Designing a helical minibinder against an SRPBCC domain protein

A loop phenylalanine stands out in this site on an SRPBCC domain-containing protein from Bacteroidota, on a surface rich in leucine and methionine. The starting binder has 68 residues and meets it with two helices.

Target: MNTTHNITADSSKNVAFELFTSITINASAESVWKVLTDFEQYPEWNPFIKEIRGISFEPGGQIFAHIDNMKFKPIVQIYKENHIFEWLGKLFIKGLFDGRHRFELVENADGSTTLHHSEKFSGILVGLMKKKLDTEIRDSFEAMNVALKRRVEGQESRV

Starting binder: SKKDIIEEIENVKAQISLLNELLDTRFEMFENGEIDEKEARKAYKILKVQLDIEKEELEELEEELESQ

The predicted pose of the binder on its target:
Amino acid sequence: MNTTHNITADSSKNVAFELFTSITINASAESVWKVLTDFEQYPEWNPFIKEIRGISFEPGGQIFAHIDNMKFKPIVQIYKENHIFEWLGKLFIKGLFDGRHRFELVENADGSTTLHHSEKFSGILVGLMKKKLDTEIRDSFEAMNVALKRRVEGQESRV
Amino acid sequence: SKKDIIEEIENVKAQISLLNELLDTRFEMFENGEIDEKEARKAYKILKVQLDIEKEELEELEEELESQ
């Protein structure tokens, strides 16, 4: 754990569990972003998120997400080209099991990009799911991270 | 549309399945001493209320599909 998880301390007081993963991709943030936001191609490569659809990705917009075996209609919180895509979703009624899912791209000095792929879980039921979140769901995040890396780097090598 | 209703039915069924899994998890945690009786009863009440909500939603969706 480092100091970055404290950036939103006031809003994070309700966080019951935070899942944090990262991976370095040998490509620019723009190249990573293009694959990450090419939602129509997700079935070709993404082992975790099967589909994302939306008319508007501006903050406040409602989108559709098919994640694992469940479907969500999350509200976009942040959508900044080449940088951050974040949404807030709920599995049941608000307050039982909510997730703030975030993809953050940080371009490194050598031209590679680090993806921070995280989710802040909150709600009354999070304690019952903590083991599943820290094992099965973490593995799914990491599998997606690896698949994204492979796809981006494979497309870069064909240039 | 019929496709949209069918997708909602499948999603509600997945939510019901997860809620039933959490009921089992709550019981296992109580038996293992990870939560006490008070915590287990609170979790049960919350899960049952949510389960009833989802089952009612499933019934409504199934009726809507049949009316198509």

Nothing here is measured: the structures are computed, and each mutation's effect is inferred from how a model rates the interface. All mutations are in the binder, and residues numbered above 68 belong to the target.

The first candidate combines Q15I and Q50H. Both glutamines touch target Phe92, while Gln15 also hydrogen-bonds to the Leu91 backbone and Gln50 meets Leu96. Predicted affinity decreases. The binder shifts, Ile15 keeps only Phe92, and His50 keeps only Leu96. Isoleucine's side chain cannot make the hydrogen bond, which may be part of the cost.

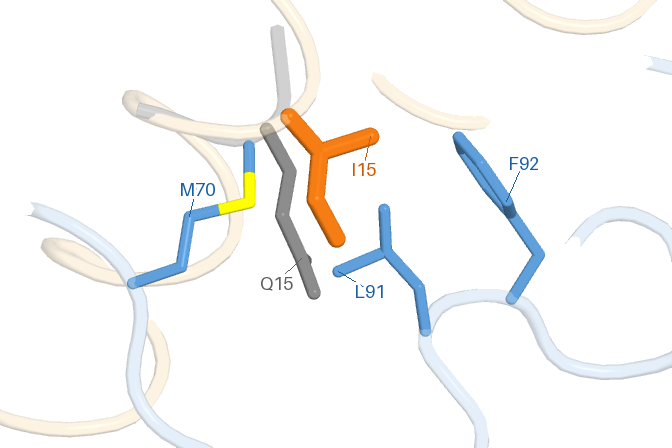
Q15I beside target Met70, Leu91 and Phe92, with the old side chain gray, the new one orange and target residues blue. In every panel, a dashed line is a polar contact in that particular model; only those that persist from model to model count as bonds in the text.

E7A and L47F replace a glutamate that grazes target Lys71 and a leucine resting on Leu125 and Leu128. The modelled interface deteriorates sharply, leaving no reliable placement for the binder. The ring may be too bulky here, though the lost charge could also matter.

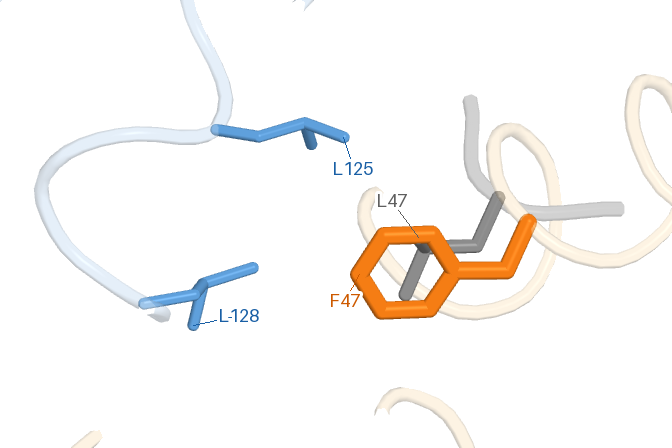
L47F with target Leu125 and Leu128.

Next come L22M and V49K. Leu22 lies against target Leu128 and Met129, and Val49 makes no lasting contact. Predicted affinity increases, making this the best design so far, and both mutations carry forward. Met22 adds Phe97 and Leu125 to its partners, while binder Leu18, Glu21 and Ile46 gain packing. Lys49 stays off the target, so the likelier cause is methionine's longer, flexible chain reaching further into the hydrophobic patch.

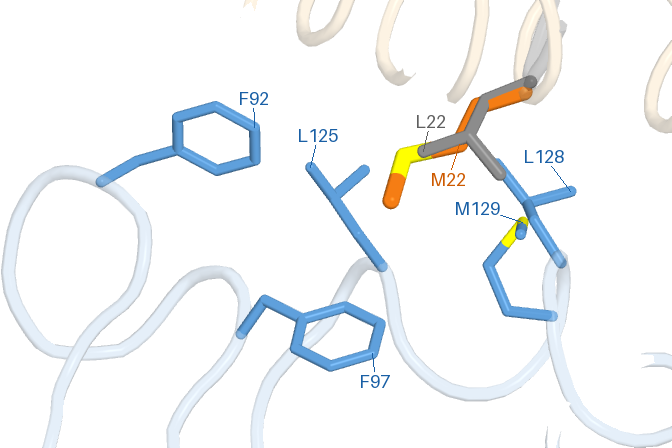
L22M among target Phe92, Phe97, Leu125, Leu128 and Met129, with the old binder laid onto the new pose.

E21Q and M29Q introduce two amides. Glu21 touches target Met129 and forms a salt bridge with Lys132, and Met29 covers Leu128. The pair is predicted to be very harmful, and no dependable complex emerges. Losing the charge pair, the nonpolar cover or both could explain it.

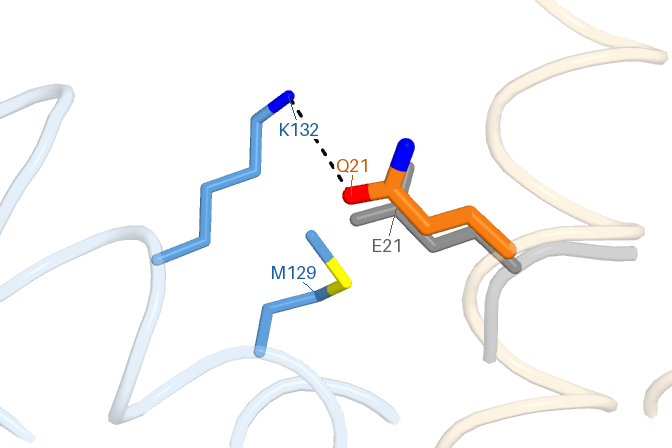
E21Q near target Met129 and Lys132.

M22I and R26A alter the methionine in the hydrophobic patch and an arginine that brushes target Leu128. Predicted affinity decreases steeply. Ala26 meets Leu128, but Ile22 loses Phe97 and Leu125, and the salt bridge from binder Glu7 to Lys71 disappears. The shorter, branched isoleucine probably lacks the reach.

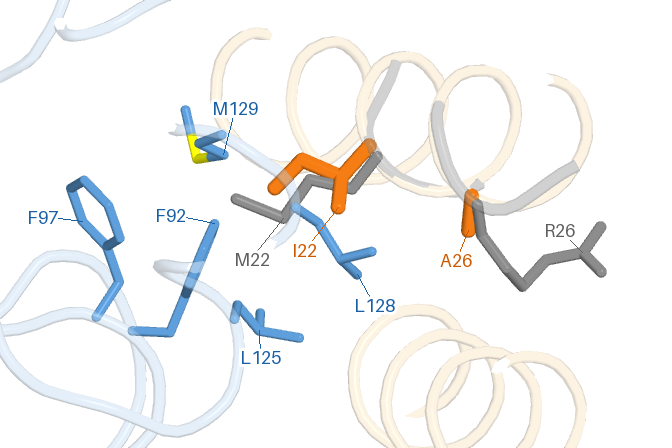
M22I and R26A with target Phe92, Phe97, Leu125, Leu128 and Met129.

N11W and M22T change that same methionine along with Asn11, which lies against target Lys71 and hydrogen-bonds to its backbone. The modelled interface deteriorates badly, and the binder's position becomes uncertain. Tryptophan may crowd the target strand, and threonine is plausibly too small and polar for the patch.

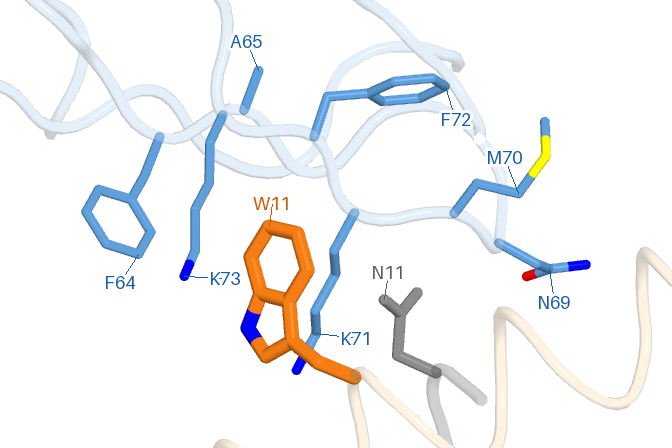
N11W near target Asn69, Met70, Lys71 and Phe72.

E21A removes the partner of target Lys132 and Met129, while M22L returns the patch-spanning methionine to leucine. A large decrease in predicted affinity follows. Ala21 has no stable contact and Leu22 reaches only Leu128 and Met129, suggesting that lost charge pairing and lost packing add up.

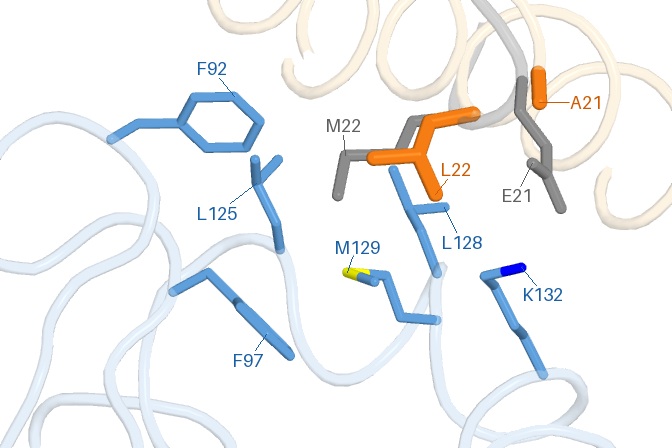
M22L and E21A with target Phe97, Leu125, Leu128, Met129 and Lys132.

T25N and A43I act on different helices: Thr25 touches target Leu128, whereas Ala43 has no regular partner. The modelled interface improves, and both join the best design so far. Asn25 hydrogen-bonds to the Leu128 backbone, Ile43 packs against that same leucine, and Met22 now reaches Phe92 too. Fuller engagement of Leu128 probably helps, though the two contributions cannot be separated.

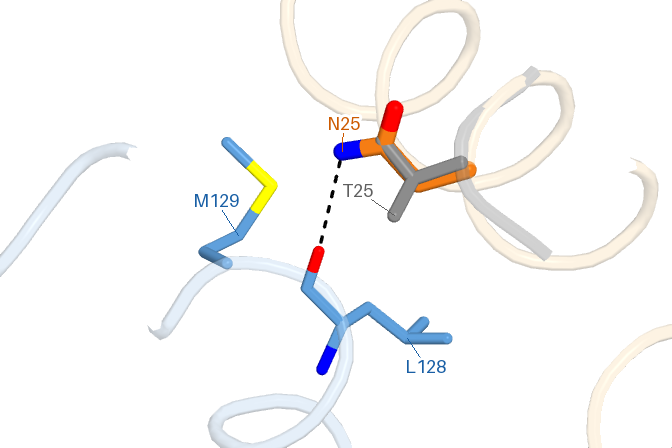
T25N beside target Leu128 and Met129.

N11S and M22F replace the asparagine bonded to target Lys71 and the methionine in the patch. Together they are predicted to be harmful. Phe22 keeps methionine's partners and adds Leu91, but Ser11 only skims the target, and binder Gln15 loses Leu91 and Phe92. The missing hydrogen bonds may outweigh the added packing, or the rigid ring may fit less well.

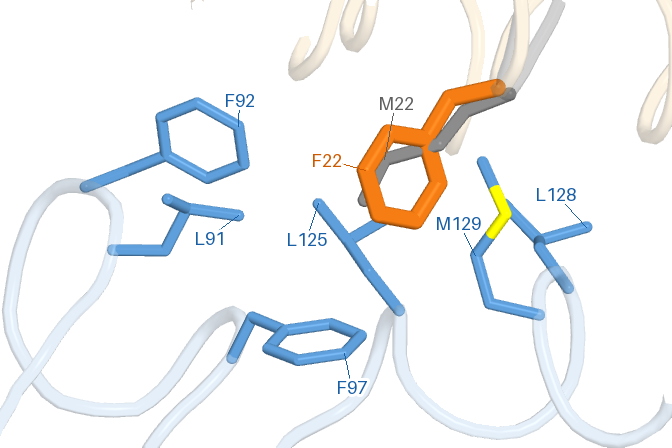
M22F among target Leu91, Phe92, Phe97, Leu125, Leu128 and Met129.

E21R reverses the charge facing target Lys132, and I46T shrinks a residue resting on Ile124. Predicted affinity decreases. Arg21 finds a salt bridge with Glu136 but sits close to the positive Lys132, while Thr46 still meets Ile124. Repulsion and a less hydrophobic contact are both plausible costs.

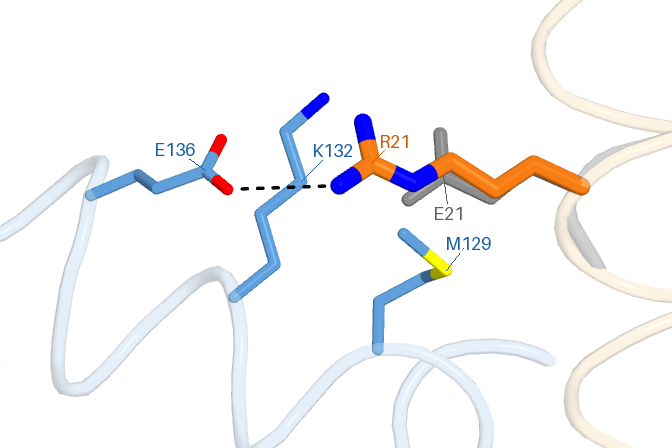
E21R with target Met129, Lys132 and Glu136.

Another candidate pairs E8D, away from the interface, with M29K, where methionine covers target Leu128. It is predicted to be harmless, but brings no gain and is not kept. Binder Ile43 loses Leu128, yet Lys29 still lies against it, perhaps because lysine's hydrocarbon stem can stand in for methionine.

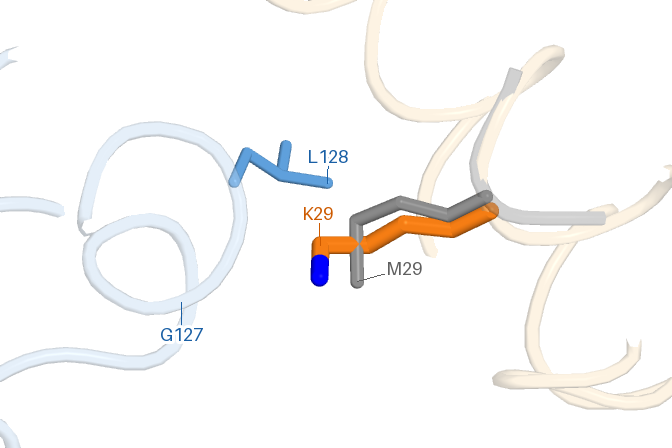
M29K beside target Gly127 and Leu128.

Q15D and M22R involve Gln15, which touches target Met70 and Phe92 and bonds to the Leu91 backbone, and Met22 in the patch. The modelled interface deteriorates severely, with no trustworthy arrangement of the two chains. Burying charges against such a nonpolar surface is probably expensive.

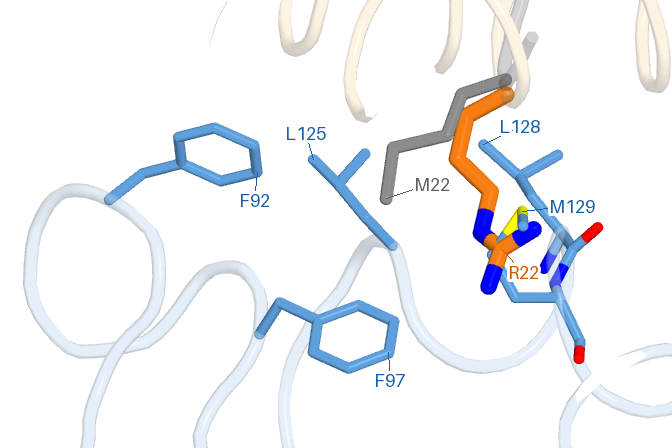
M22R among target Phe92, Phe97, Leu125, Leu128 and Met129, with the variant laid onto the earlier design's pose.

E8D and D52K change two acidic residues without lasting target contacts. Predicted affinity is essentially unchanged, and neither is adopted. The replacements also stay clear of the target, which fits the result.

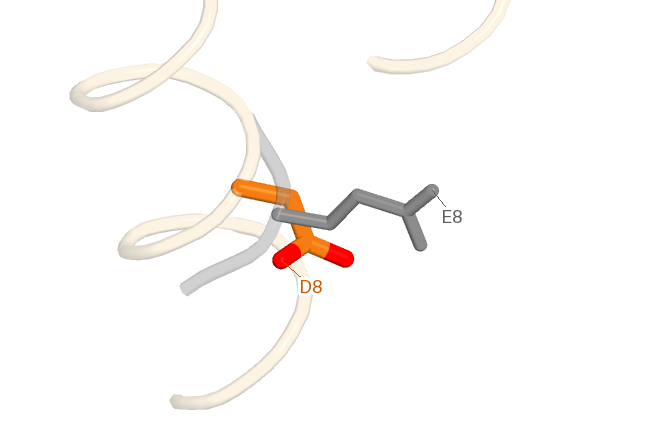
E8D, with no target residue close enough to draw.

E8D then appears with E54K, at a glutamate that grazes target Phe92. This pair is predicted to be helpful and enters the best design so far. Asp8 remains off the target and Lys54 still only grazes Phe92. Binder Ala14 gains Met70, but Gln15 loses its hydrogen bond, and both Gln15 and Gln50 leave Phe92. These contacts do not explain the gain, although the neutral candidates containing E8D point tentatively to Lys54.

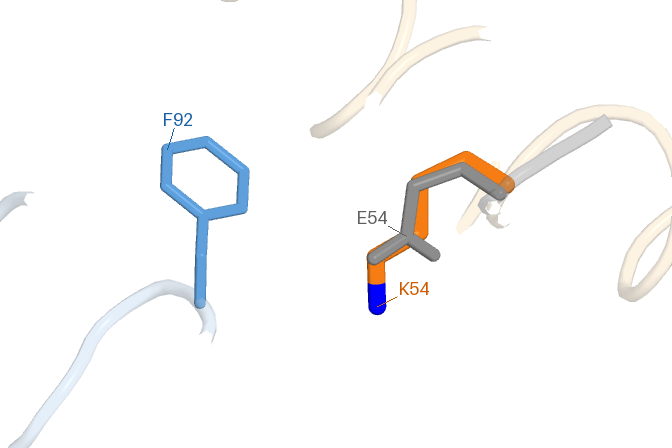
E54K near target Phe92.

L19K and R26K put lysines in place of a leucine lying on target Phe92 and the arginine brushing Leu128. Predicted affinity decreases greatly, and the binder cannot be placed with confidence. Since R26K preserves charge, the likelier culprit is the exchange of Phe92's hydrophobic partner for a charged one.

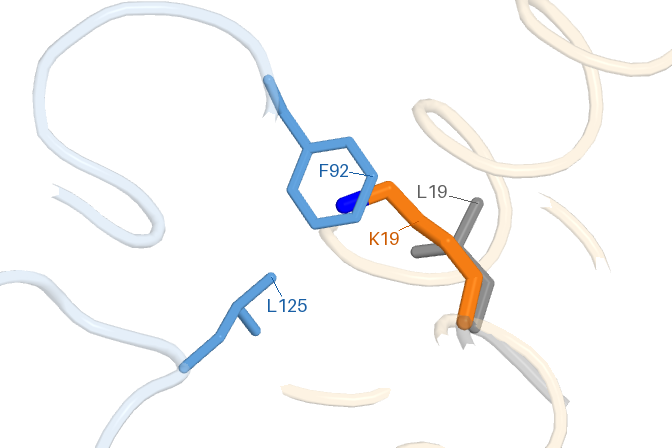
L19K near target Phe92 and Leu125, with the variant laid onto the earlier design's pose.

K13R changes a lysine outside the interface, and M22L shortens the residue spanning the patch. The modelled interface deteriorates. Arg13 makes no steady contact, while Leu22 gives up target Phe92, Phe97 and Leu125, and binder Glu21 and Ile46 lose some packing. This again suggests that methionine's reach matters.

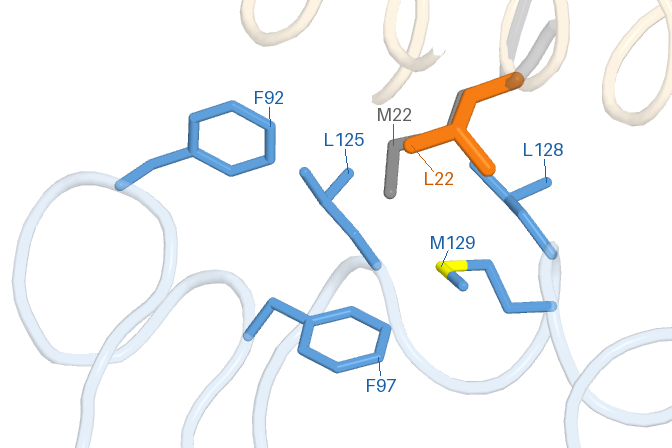
M22L among target Phe92, Phe97, Leu125, Leu128 and Met129.

L47Q and K54M replace a leucine touching target Leu125 and the lysine near Phe92. The combination is predicted to be harmful. Gln47 retains Leu125, Met54 settles against Phe92 and Gln15 regains its hydrogen bond, but binder Leu18, Ile43 and Ile46 lose Met129, Leu128 and Leu125 respectively. A polar residue at 47 may loosen the packing along this target helix.

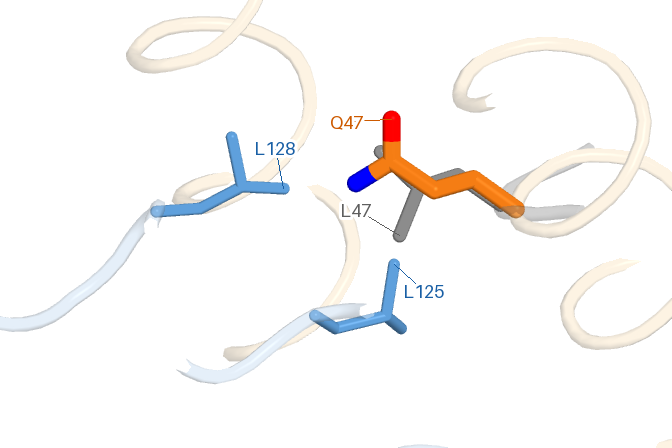
L47Q beside target Leu125 and Leu128.

The best design overall carries E8D, L22M, T25N, A43I, V49K and E54K. Its interface is modelled with confidence, and its predicted affinity is far higher than that of the starting binder.

Final binder: SKKDIIEDIENVKAQISLLNEMLDNRFEMFENGEIDEKEARKIYKILKKQLDIKKEELEELEEELESQ

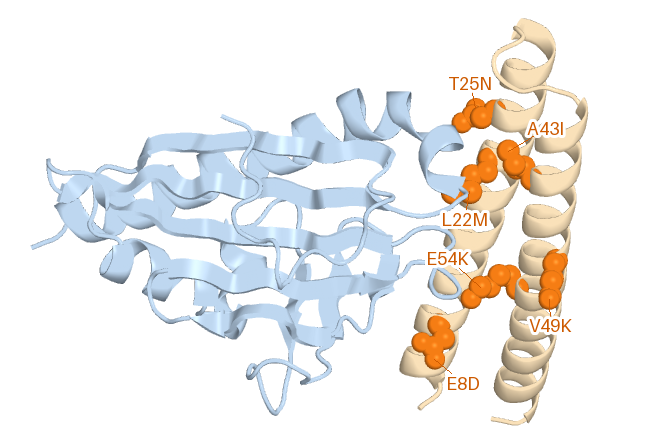
The final complex, with the target pale blue, the binder pale orange and side chains that differ from the start as orange spheres.

The predictions favor a hydrophobic binder face centered on a long, flexible residue at 22, where methionine spans target Phe92, Phe97, Leu125, Leu128 and Met129. Around it they favor aliphatic side chains: Leu18 against Met70, Leu91 and Met129, Leu19 against Phe92, and Ile43, Ile46 and Leu47 along Ile124, Leu125 and Leu128. Position 29 appears to accept either methionine or lysine over Leu128. Polar residues suit places with a specific partner, namely acids at 7 and 21 for target Lys71 and Lys132, and asparagines at 11 and 25 for the backbones of Lys71 and Leu128.

Because mutations come in pairs, each individual warning is an inference. With that limit, the predictions argue against shorter, aromatic or charged residues at 22, charge at 15 or 19, a ring or an amide at 47, and giving up Asn11 or Glu21.